Side-chain changes in a nanobody against an archaeal Pcc1-like protein

A binder at this site has to cover a mixed surface, where aromatic and aliphatic side chains lie among charged ones and a strand offers its backbone for hydrogen bonding. Burying the nonpolar parts is generally favorable, but polar groups that lose their water need new partners. The target is a Pcc1-like subunit of the KEOPS complex from Archaea, and the binder is a 121-residue nanobody.

Target sequence: MIYGEFEIELGEHSGIIYNSLIPELRNIPSQKSNIYLALDGGTVKIRAEAEDIVSLRAALNTWLRFIKIAYDMVVIK

Starting nanobody: QVQLVESGGGLVQPGGSLRLSCAASGIDLEFSAVGWYRQAPGKQRELVARSISSDYTNYADSVKGRFTISRDNDKSTVYLQMNSLKPEDTAVYYCNIEPVKNGNEEDNESWGQGTQVTVSS

Folding the sequences together gives this model.
């Protein structure tokens, strides 16, 4: 099992974006993968655990896309 | 594998203060919601405080303004500062830690053994 993390400084938008990610998180079964979220002082952090580097890349890219979608909804809305 | 050990309870006079600590091992607090619950004899366990981050903290009405939950992720410790204690605060206090992760939240939560707080003149 390997893991990767990334964090994005989102400033005043961090709370709203974090909360919008919770439903996406709940749609992923616990038996299939491990995805963790954190919120700290304007920063949103994602940790993904996967069996190999290909799966890890896919998980991290998926969650970066979810954040981009949420950001667009907050900023562009 | 997760172990939570509460400490800092004791006997205190009304109006006094206590600081509870919860030492956590086997879990990453950074990615967790943390909380304190209490249970008085003959009553159901009730929420005292719960926090995802400093900006997302919730308190029971009975303790607002008197209790403060905090954490130190680097020391893997959760705190409850209790001020202006009242006899009604007498209970066993439990630490609760739940990773914010995919799946069912109830399946991932962890509880400590509890620490007794007694407020009596």
């Amino acid at each position: 099992m390997i893991y990767g993390e990334f964090e994005i400084e989102l400033g005043e938008h961090s709370g709203i974006i974090y909360n919008s990610l919770i439903p996406e998180l709940r749609n992923i079964p616990s038996q299939k993968s491990n995805i963790y979220l954190a919120l700290d002082g304007g920063t949103v952090k994602i940790r993904a655990e996967a069996e190999d580097i290909v799966s890890l890349r896919a998980a991290l890219n998926t969650w970066l896309r979810f954040i981009k979608i949420a950001y667009d909804m907050v900023v562009i809305k | 594998q997760v172990q939570l050990v509460e400490s800092g309870g004791g006997l205190v006079q009304p109006g006094g203060s206590l600081r509870l600590s919860c030492a956590a091992s086997g879990i990453d607090l950074e990615f967790s919601a943390v909380g304190w619950y209490r249970q008085a004899p003959g009553k159901q366990r009730e929420l005292v405080a719960r926090s995802i981050s400093s900006d997302y903290t919730n308190y029971a009405d009975s303790v607002k303004g008197r209790f403060t939950i905090s954490r130190d992720n680097d020391k893997s410790t959760v705190y409850l500062q209790m001020n202006s204690l009242k006899p009604e605060d007498t209970a066993v206090y439990y630490c609760n830690i739940e990773p914010v992760k995919n799946g069912n939240e109830e399946d991932n939560e962890s509880w400590g053994q509890g620490t007794q707080v007694t407020v009596s003149s």

All structures and effects on binding here are computational predictions, not measurements. Numbering runs sequentially along each chain, and residues belong to the binder unless labelled as the target's. Each mutant is built on, and compared with, the best design so far.

1. F31L changes a CDR1 ring that lies against target Y36, L37, A38, K45 and R47. The predicted affinity of this mutant comes out behind the starting design's. No reliable bound arrangement emerges, so its contacts are unknown. Leucine may be too small to cover this stretch of the target's strands.

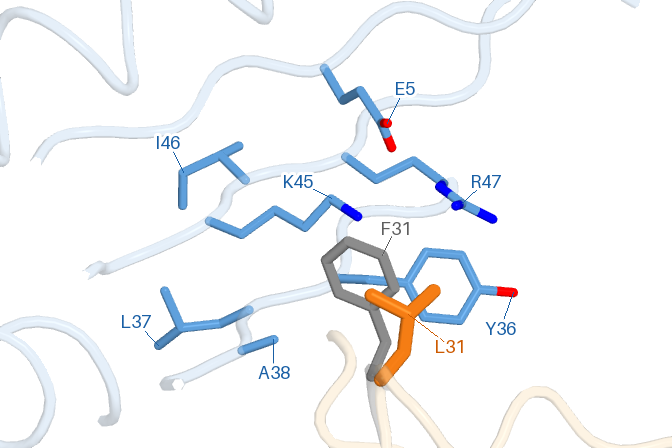
F31L near target Y36, A38, K45 and R47, with the old side chain gray, the new one orange and target residues blue. These views use one predicted model apiece and draw its polar contacts as dashes; the text follows the consensus of the predictions, so the two can differ.

2. E30Y/I52L/K101V alters a CDR1 salt bridge to target K45, a CDR2 contact with target Y18, and a CDR3 lysine that hydrogen-bonds to target N34 and touches target Y36. If you make these edits, predicted binding drops sharply. The complex cannot be modelled with confidence. Losing the polar pairings could matter, but no edit can be singled out.

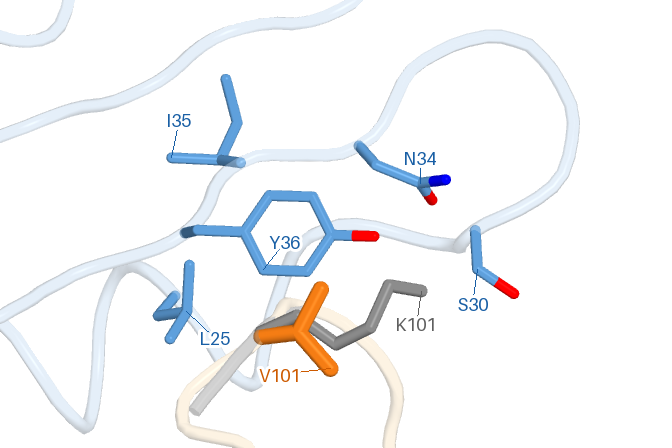
K101V near target N34, I35 and Y36.

3. S54D/Y56H/G103Q changes CDR2's S54, which has no stable contact, its neighbor Y56, which touches target G15 and L39, and CDR3's G103, which bonds backbone to backbone with target I28. These edits may make the binder more potent, by the prediction, and all are carried forward. D54 stays free, H56 retains only target L39, and Q103 grazes target L25, I28 and S30. K101's hydrogen bond to target N34 drops out, though it reappears in later models. These contacts do not explain the gain.

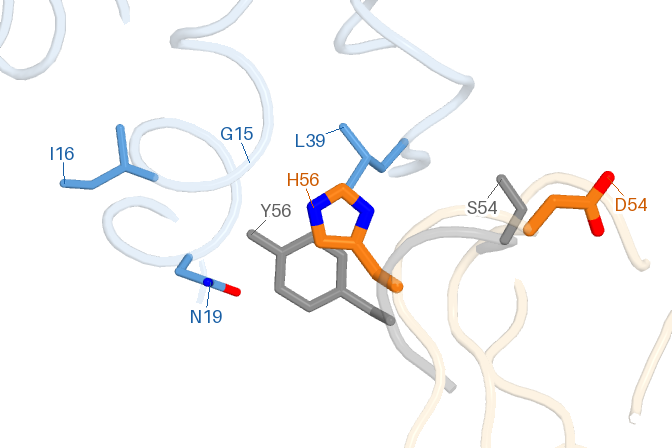
Y56H and S54D near target G15, N19 and L39.

4. D28L replaces a CDR1 aspartate that forms a salt bridge with target R47. With this edit, the modelled association seems to improve, and L28 is kept. Leucine rests against target Y36 and R47, while F31 also reaches target E5 and I46 and I52 loses a contact with target L39. An exposed salt bridge often earns little because water competes for both charges, so covering the tyrosine ring and the arginine's hydrocarbon stem is plausibly worth more.

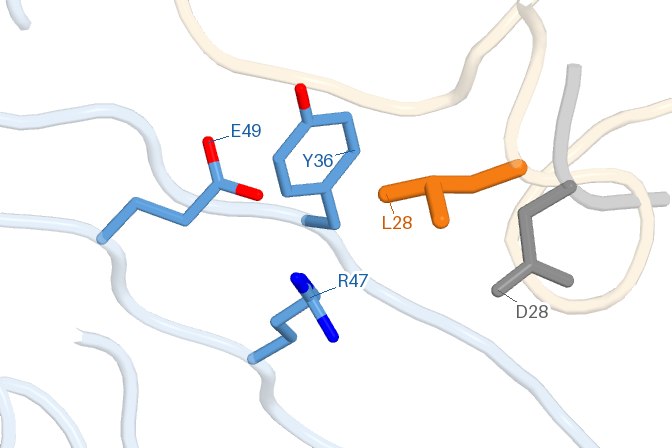
D28L near target Y36, R47 and E49.

5. F31L/I52V/S53D changes the ring spread across the target's strands, the isoleucine on target Y18, and a CDR2 serine that skims target L39. The computed affinity comes out far behind the best design so far. L31 holds only target Y36, K45 and R47, and V52 touches target Y18 and L39. D53 meets target L39 and hydrogen-bonds to the backbone of target G41, but lies against the like-charged target D40. F31L is a likely contributor, since it was unfavorable alone.

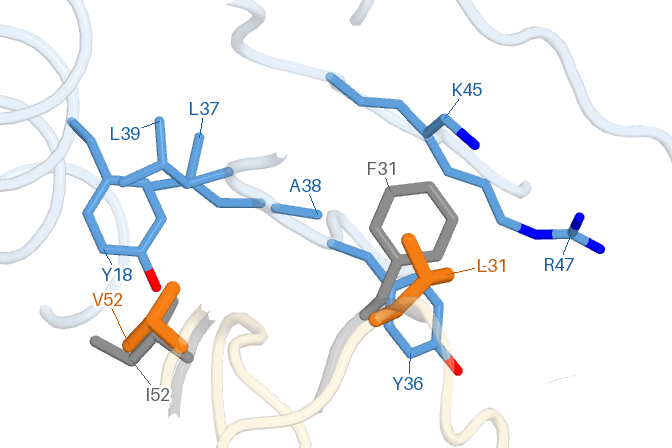
F31L and I52V near target Y18, Y36, L39, K45 and R47.

6. L28I/S53K/N104S alters the leucine on target Y36 and R47, the serine beside target L39, and a CDR3 asparagine hydrogen-bonded to target S30. If you make these edits, binding is predicted to fall steeply. I28 keeps the same partners, K53 lies against target L39 and D40 without forming a salt bridge, and S104 only brushes target S30. The contacts leave so large a loss unexplained.

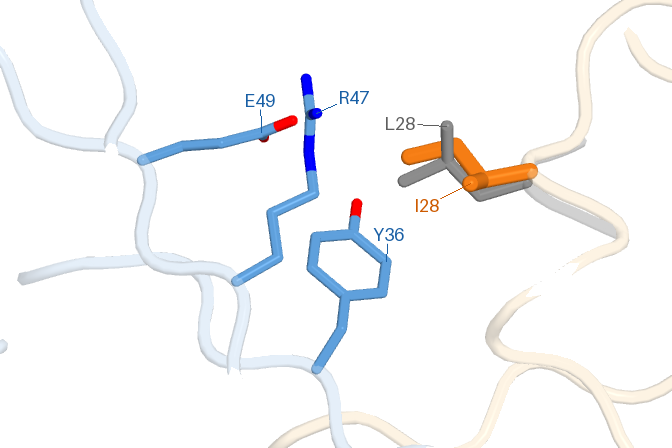
L28I near target Y36, R47 and E49.

7. K101W replaces the lysine that hydrogen-bonds to target N34 and touches target Y36. The edit may leave the binder less potent, according to the model. Tryptophan contacts both residues, and the hydrogen bond to target N34 passes to Q103. A flexible chain with a polar tip probably suits this spot better than a rigid, bulky ring.

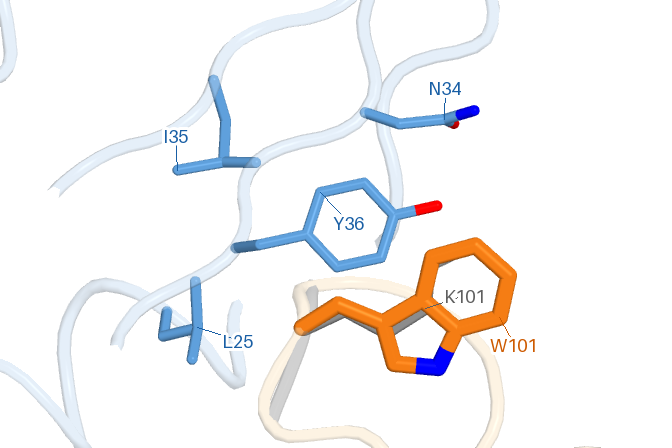
K101W near target N34, I35 and Y36.

8. L28P/E30S/I52E changes the contact with target Y36 and R47, the salt bridge to target K45, and the contact with target Y18. With these edits, the predicted association seems to deteriorate. P28 keeps its partners, but S30 merely grazes target A38 and E52 finds no lasting partner. Elsewhere, S53 hydrogen-bonds to target Y18, D54 replaces H56 on target L39, and P99 reaches target Y36. These additions apparently cannot offset what is lost.

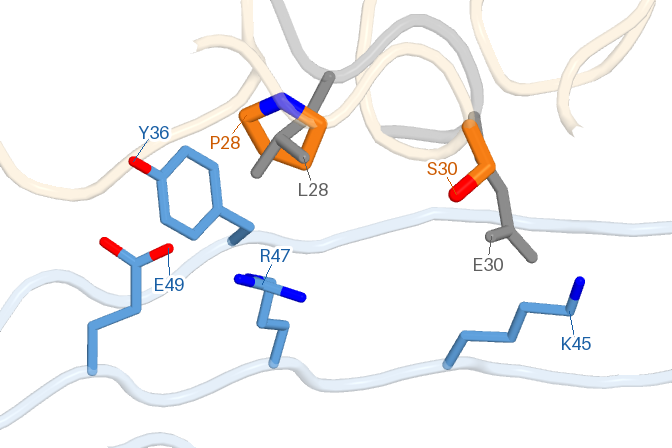
L28P and E30S near target Y36, K45 and R47.

9. I52N puts a polar side chain of similar size in place of the isoleucine on target Y18. The mutant's computed affinity comes out behind the best design so far. N52 makes no stable contact, and S53 and D54 engage target Y18 instead, while H56 leaves target L39 and F31 leaves target E5. This single edit suggests that the target's tyrosine favors a nonpolar partner at position 52.

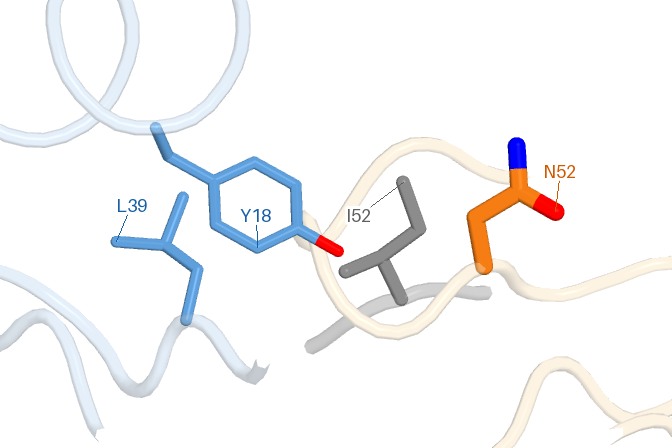
I52N near target Y18 and L39.

10. D55L/K101L/N104Q changes a CDR2 aspartate that skims target G41, along with the residues hydrogen-bonded to target N34 and S30. If you make these edits, modelled binding goes down by a wide margin. L55 settles against target G41, L101 keeps target Y36, and Q104 hardly reaches target S30. Both hydrogen bonds are gone, which may contribute, and the result fits a preference for lysine at 101 without proving it.

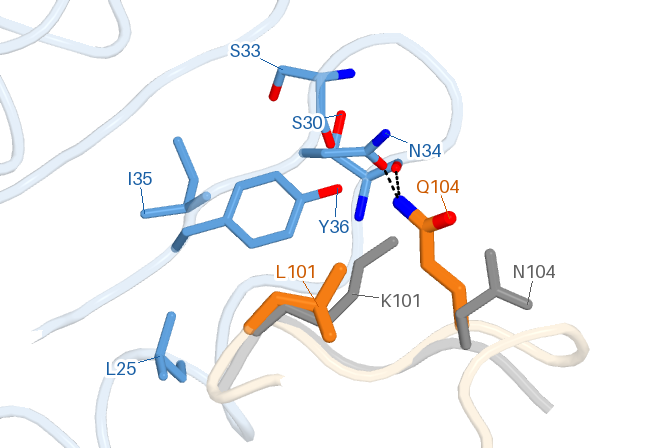
K101L and N104Q near target S30, N34 and Y36.

11. F31L/I52W/N104S alters the central CDR1 ring, the partner of target Y18, and the hydrogen bond to target S30. The prediction is that these edits may render the binder much less potent. L31 retains just target Y36 and R47, W52 stays on target Y18, S104 makes slight contact with target S30, and H56 gains a hydrogen bond to target N19. Reduced coverage at position 31 is again a likely part of the cost.

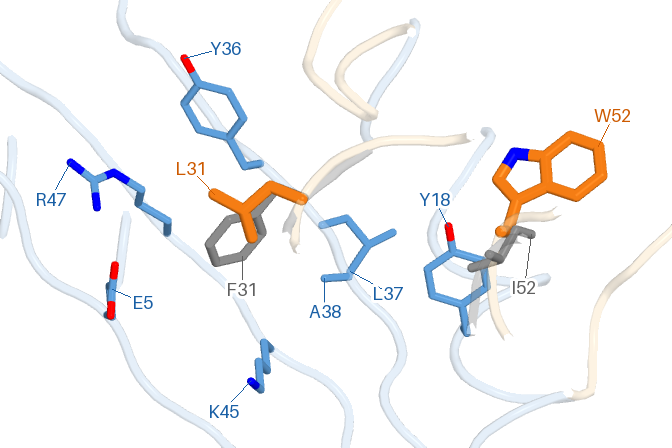
F31L and I52W near target Y18, Y36, K45 and R47.

12. N104G removes the side chain that hydrogen-bonds to target S30. With this edit, the computed association seems to hold, and the best design so far keeps N104. Glycine makes no lasting contact, so that bond appears dispensable. Its loss alone is therefore a poor explanation for the large drops in mutants 6, 10 and 11.

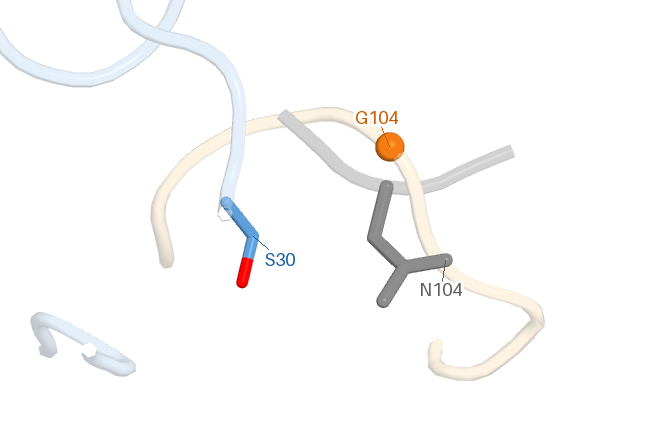
N104G near target S30.

13. F31K/V100F/N104P changes the CDR1 ring, a CDR3 valine whose backbone pairs with target L37, and the asparagine at target S30. Predicted affinity comes out far behind the best design so far. The nanobody binds in a different orientation, with K31 hydrogen-bonding to target Y36, touching target R47 and forming a salt bridge with target E49. F100 lies on target Y36, A38 and K45, and P104 on target I22, L25 and R26. The new contacts probably cannot replace the ring's coverage and the lost backbone pairing.

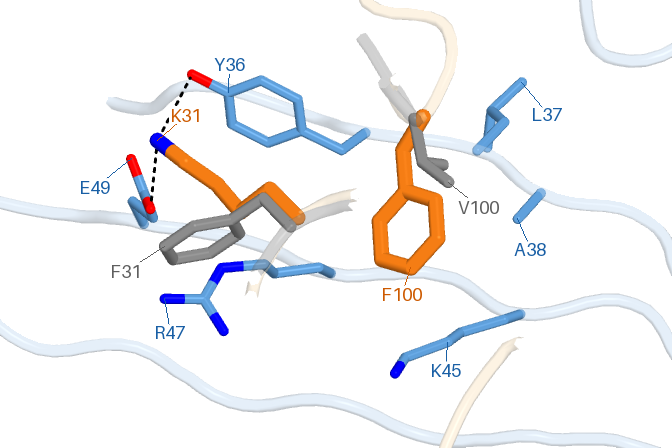
F31K and V100F near target Y36, A38, K45 and E49, with the old binder laid onto the new pose.

14. D55T replaces the aspartate that only just reaches target G41. If you make this edit, predicted binding stays put, and D55 remains in the design. Threonine has no stable target contact. The position seems peripheral, with its charge contributing little.

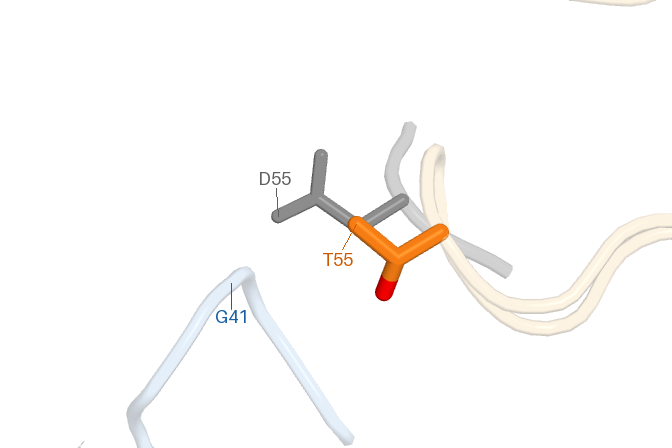
D55T near target G41.

15. A33I/S53D/P99L changes CDR1's A33 and CDR3's P99, neither in steady contact, and the serine skimming target L39. In the model, these edits may render the binder more potent, and all are carried forward. I33 brushes target Y18 and L99 rests on target Y36. D53 touches target L39 and hydrogen-bonds to the backbone of target G41, despite lying against the like-charged target D40. I52 regains target L39 and E98 forms a salt bridge with target R26, while F31 loses target E5 and I46. Added nonpolar coverage and polar pairing could both help, but no edit is isolated, and S53D also appeared in the much weaker prediction for mutant 5.

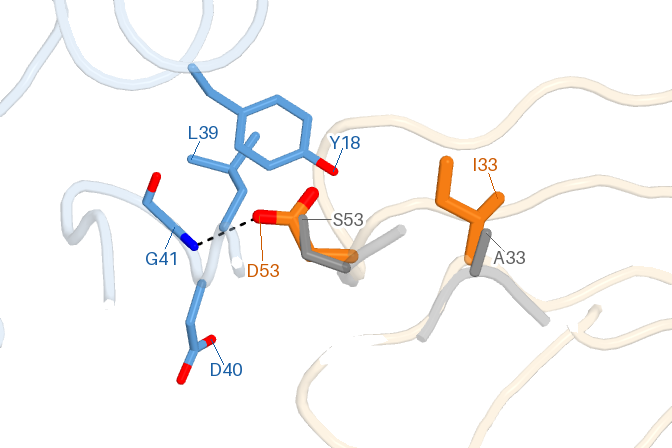
S53D and A33I near target Y18, L39, D40 and G41.

16. L28D/F31Y/V100A alters the leucine on target Y36 and R47, the ring beside it, and the valine that touches and backbone-pairs with target L37. With these edits, the modelled association seems to weaken. D28 makes no stable contact, Y31 keeps the ring's partners and adds a hydrogen bond to target K45, and A100 preserves both links to target L37. D55 and H56 reach target G41 as D53 leaves target D40. Undoing the favorable D28L edit is the likeliest cause, although the others may contribute.

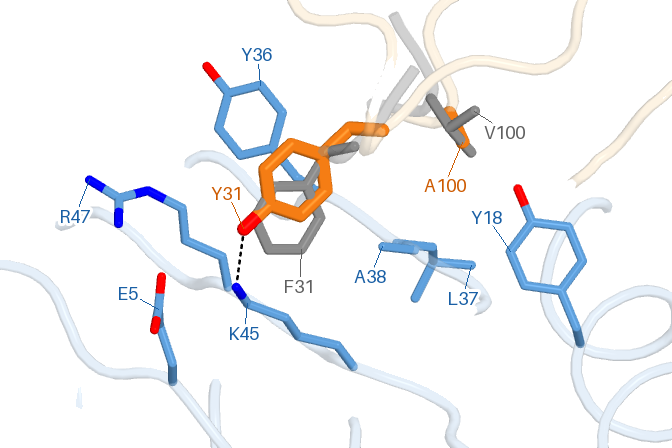
F31Y and V100A near target Y36, L37, K45 and R47.

17. D53F replaces the aspartate that sits against target L39 and D40 and bonds to the backbone of target G41. The computed affinity comes out far behind the best design so far. No dependable complex is predicted. Phenylalanine removes the like-charge pairing, but it cannot make the hydrogen bond and may be too bulky for a site that accepted serine and aspartate.

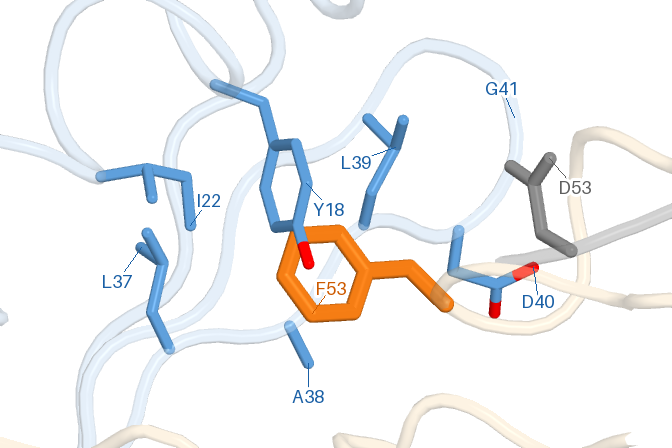
D53F near target L39, D40 and G41, with the mutant laid onto the earlier design's pose.

18. L28G/D55N/L99S changes the leucine on target Y36 and R47, the aspartate near target G41, and the other leucine on target Y36. If you make these edits, predicted binding goes down steeply. G28 and S99 lose touch with the target, N55 still skims target G41, and K101 comes away from target N34. Since position 55 tolerated threonine, uncovering target Y36 is the more plausible explanation.

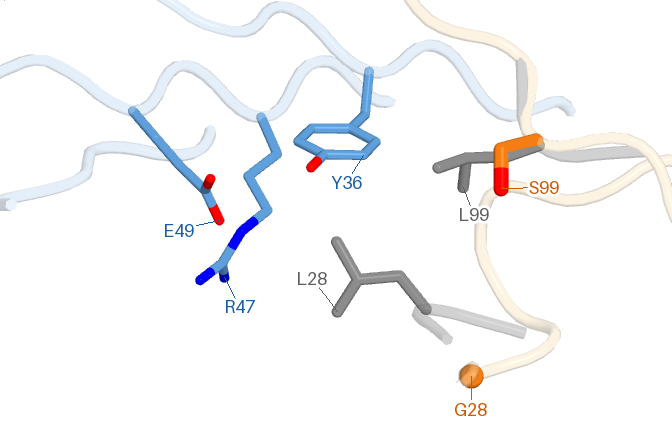
L28G and L99S near target Y36, R47 and E49.

The best design overall is mutant 15, which carries D28L/A33I/S53D/S54D/Y56H/P99L/G103Q. It is predicted to bind far better than the starting nanobody, and its interface is modelled with confidence.

Final nanobody: QVQLVESGGGLVQPGGSLRLSCAASGILLEFSIVGWYRQAPGKQRELVARSIDDDHTNYADSVKGRFTISRDNDKSTVYLQMNSLKPEDTAVYYCNIELVKNQNEEDNESWGQGTQVTVSS

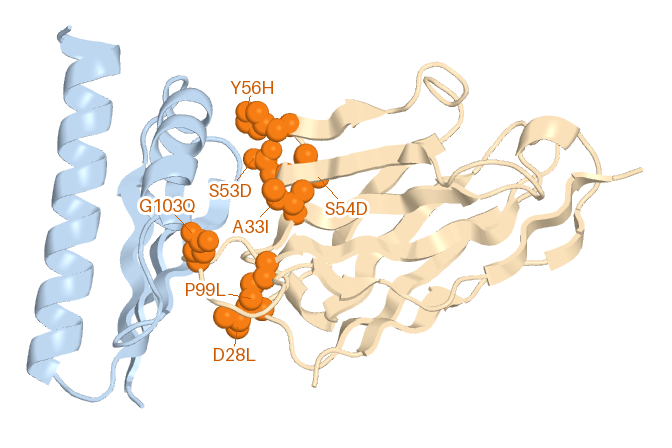
The whole final complex, with the target pale blue, the binder pale orange and the side chains that differ from the start as orange spheres.

The predictions favor nonpolar coverage of the target's strands around Y36 and R47, with phenylalanine at binder position 31, leucine at 28 and probably leucine at 99. In CDR2 they favor isoleucine at 52 against target Y18, and a small polar residue at 53 near target L39 and G41. In CDR3 they favor lysine at 101, reaching target N34 and Y36.

The best model also pairs the backbones of V100, N102 and Q103 with target L37, I35 and I28, and has salt bridges from E30 to target K45 and from E98 to target R26, though none of these was tested alone. N102, never edited, nestles among target residues between L25 and I35. Positions 55 and 104 look more forgiving. The changes to avoid, on these predictions, are shrinking the ring at 31, returning aspartate to 28, making 52 polar, and putting a bulky aromatic at 53 or 101.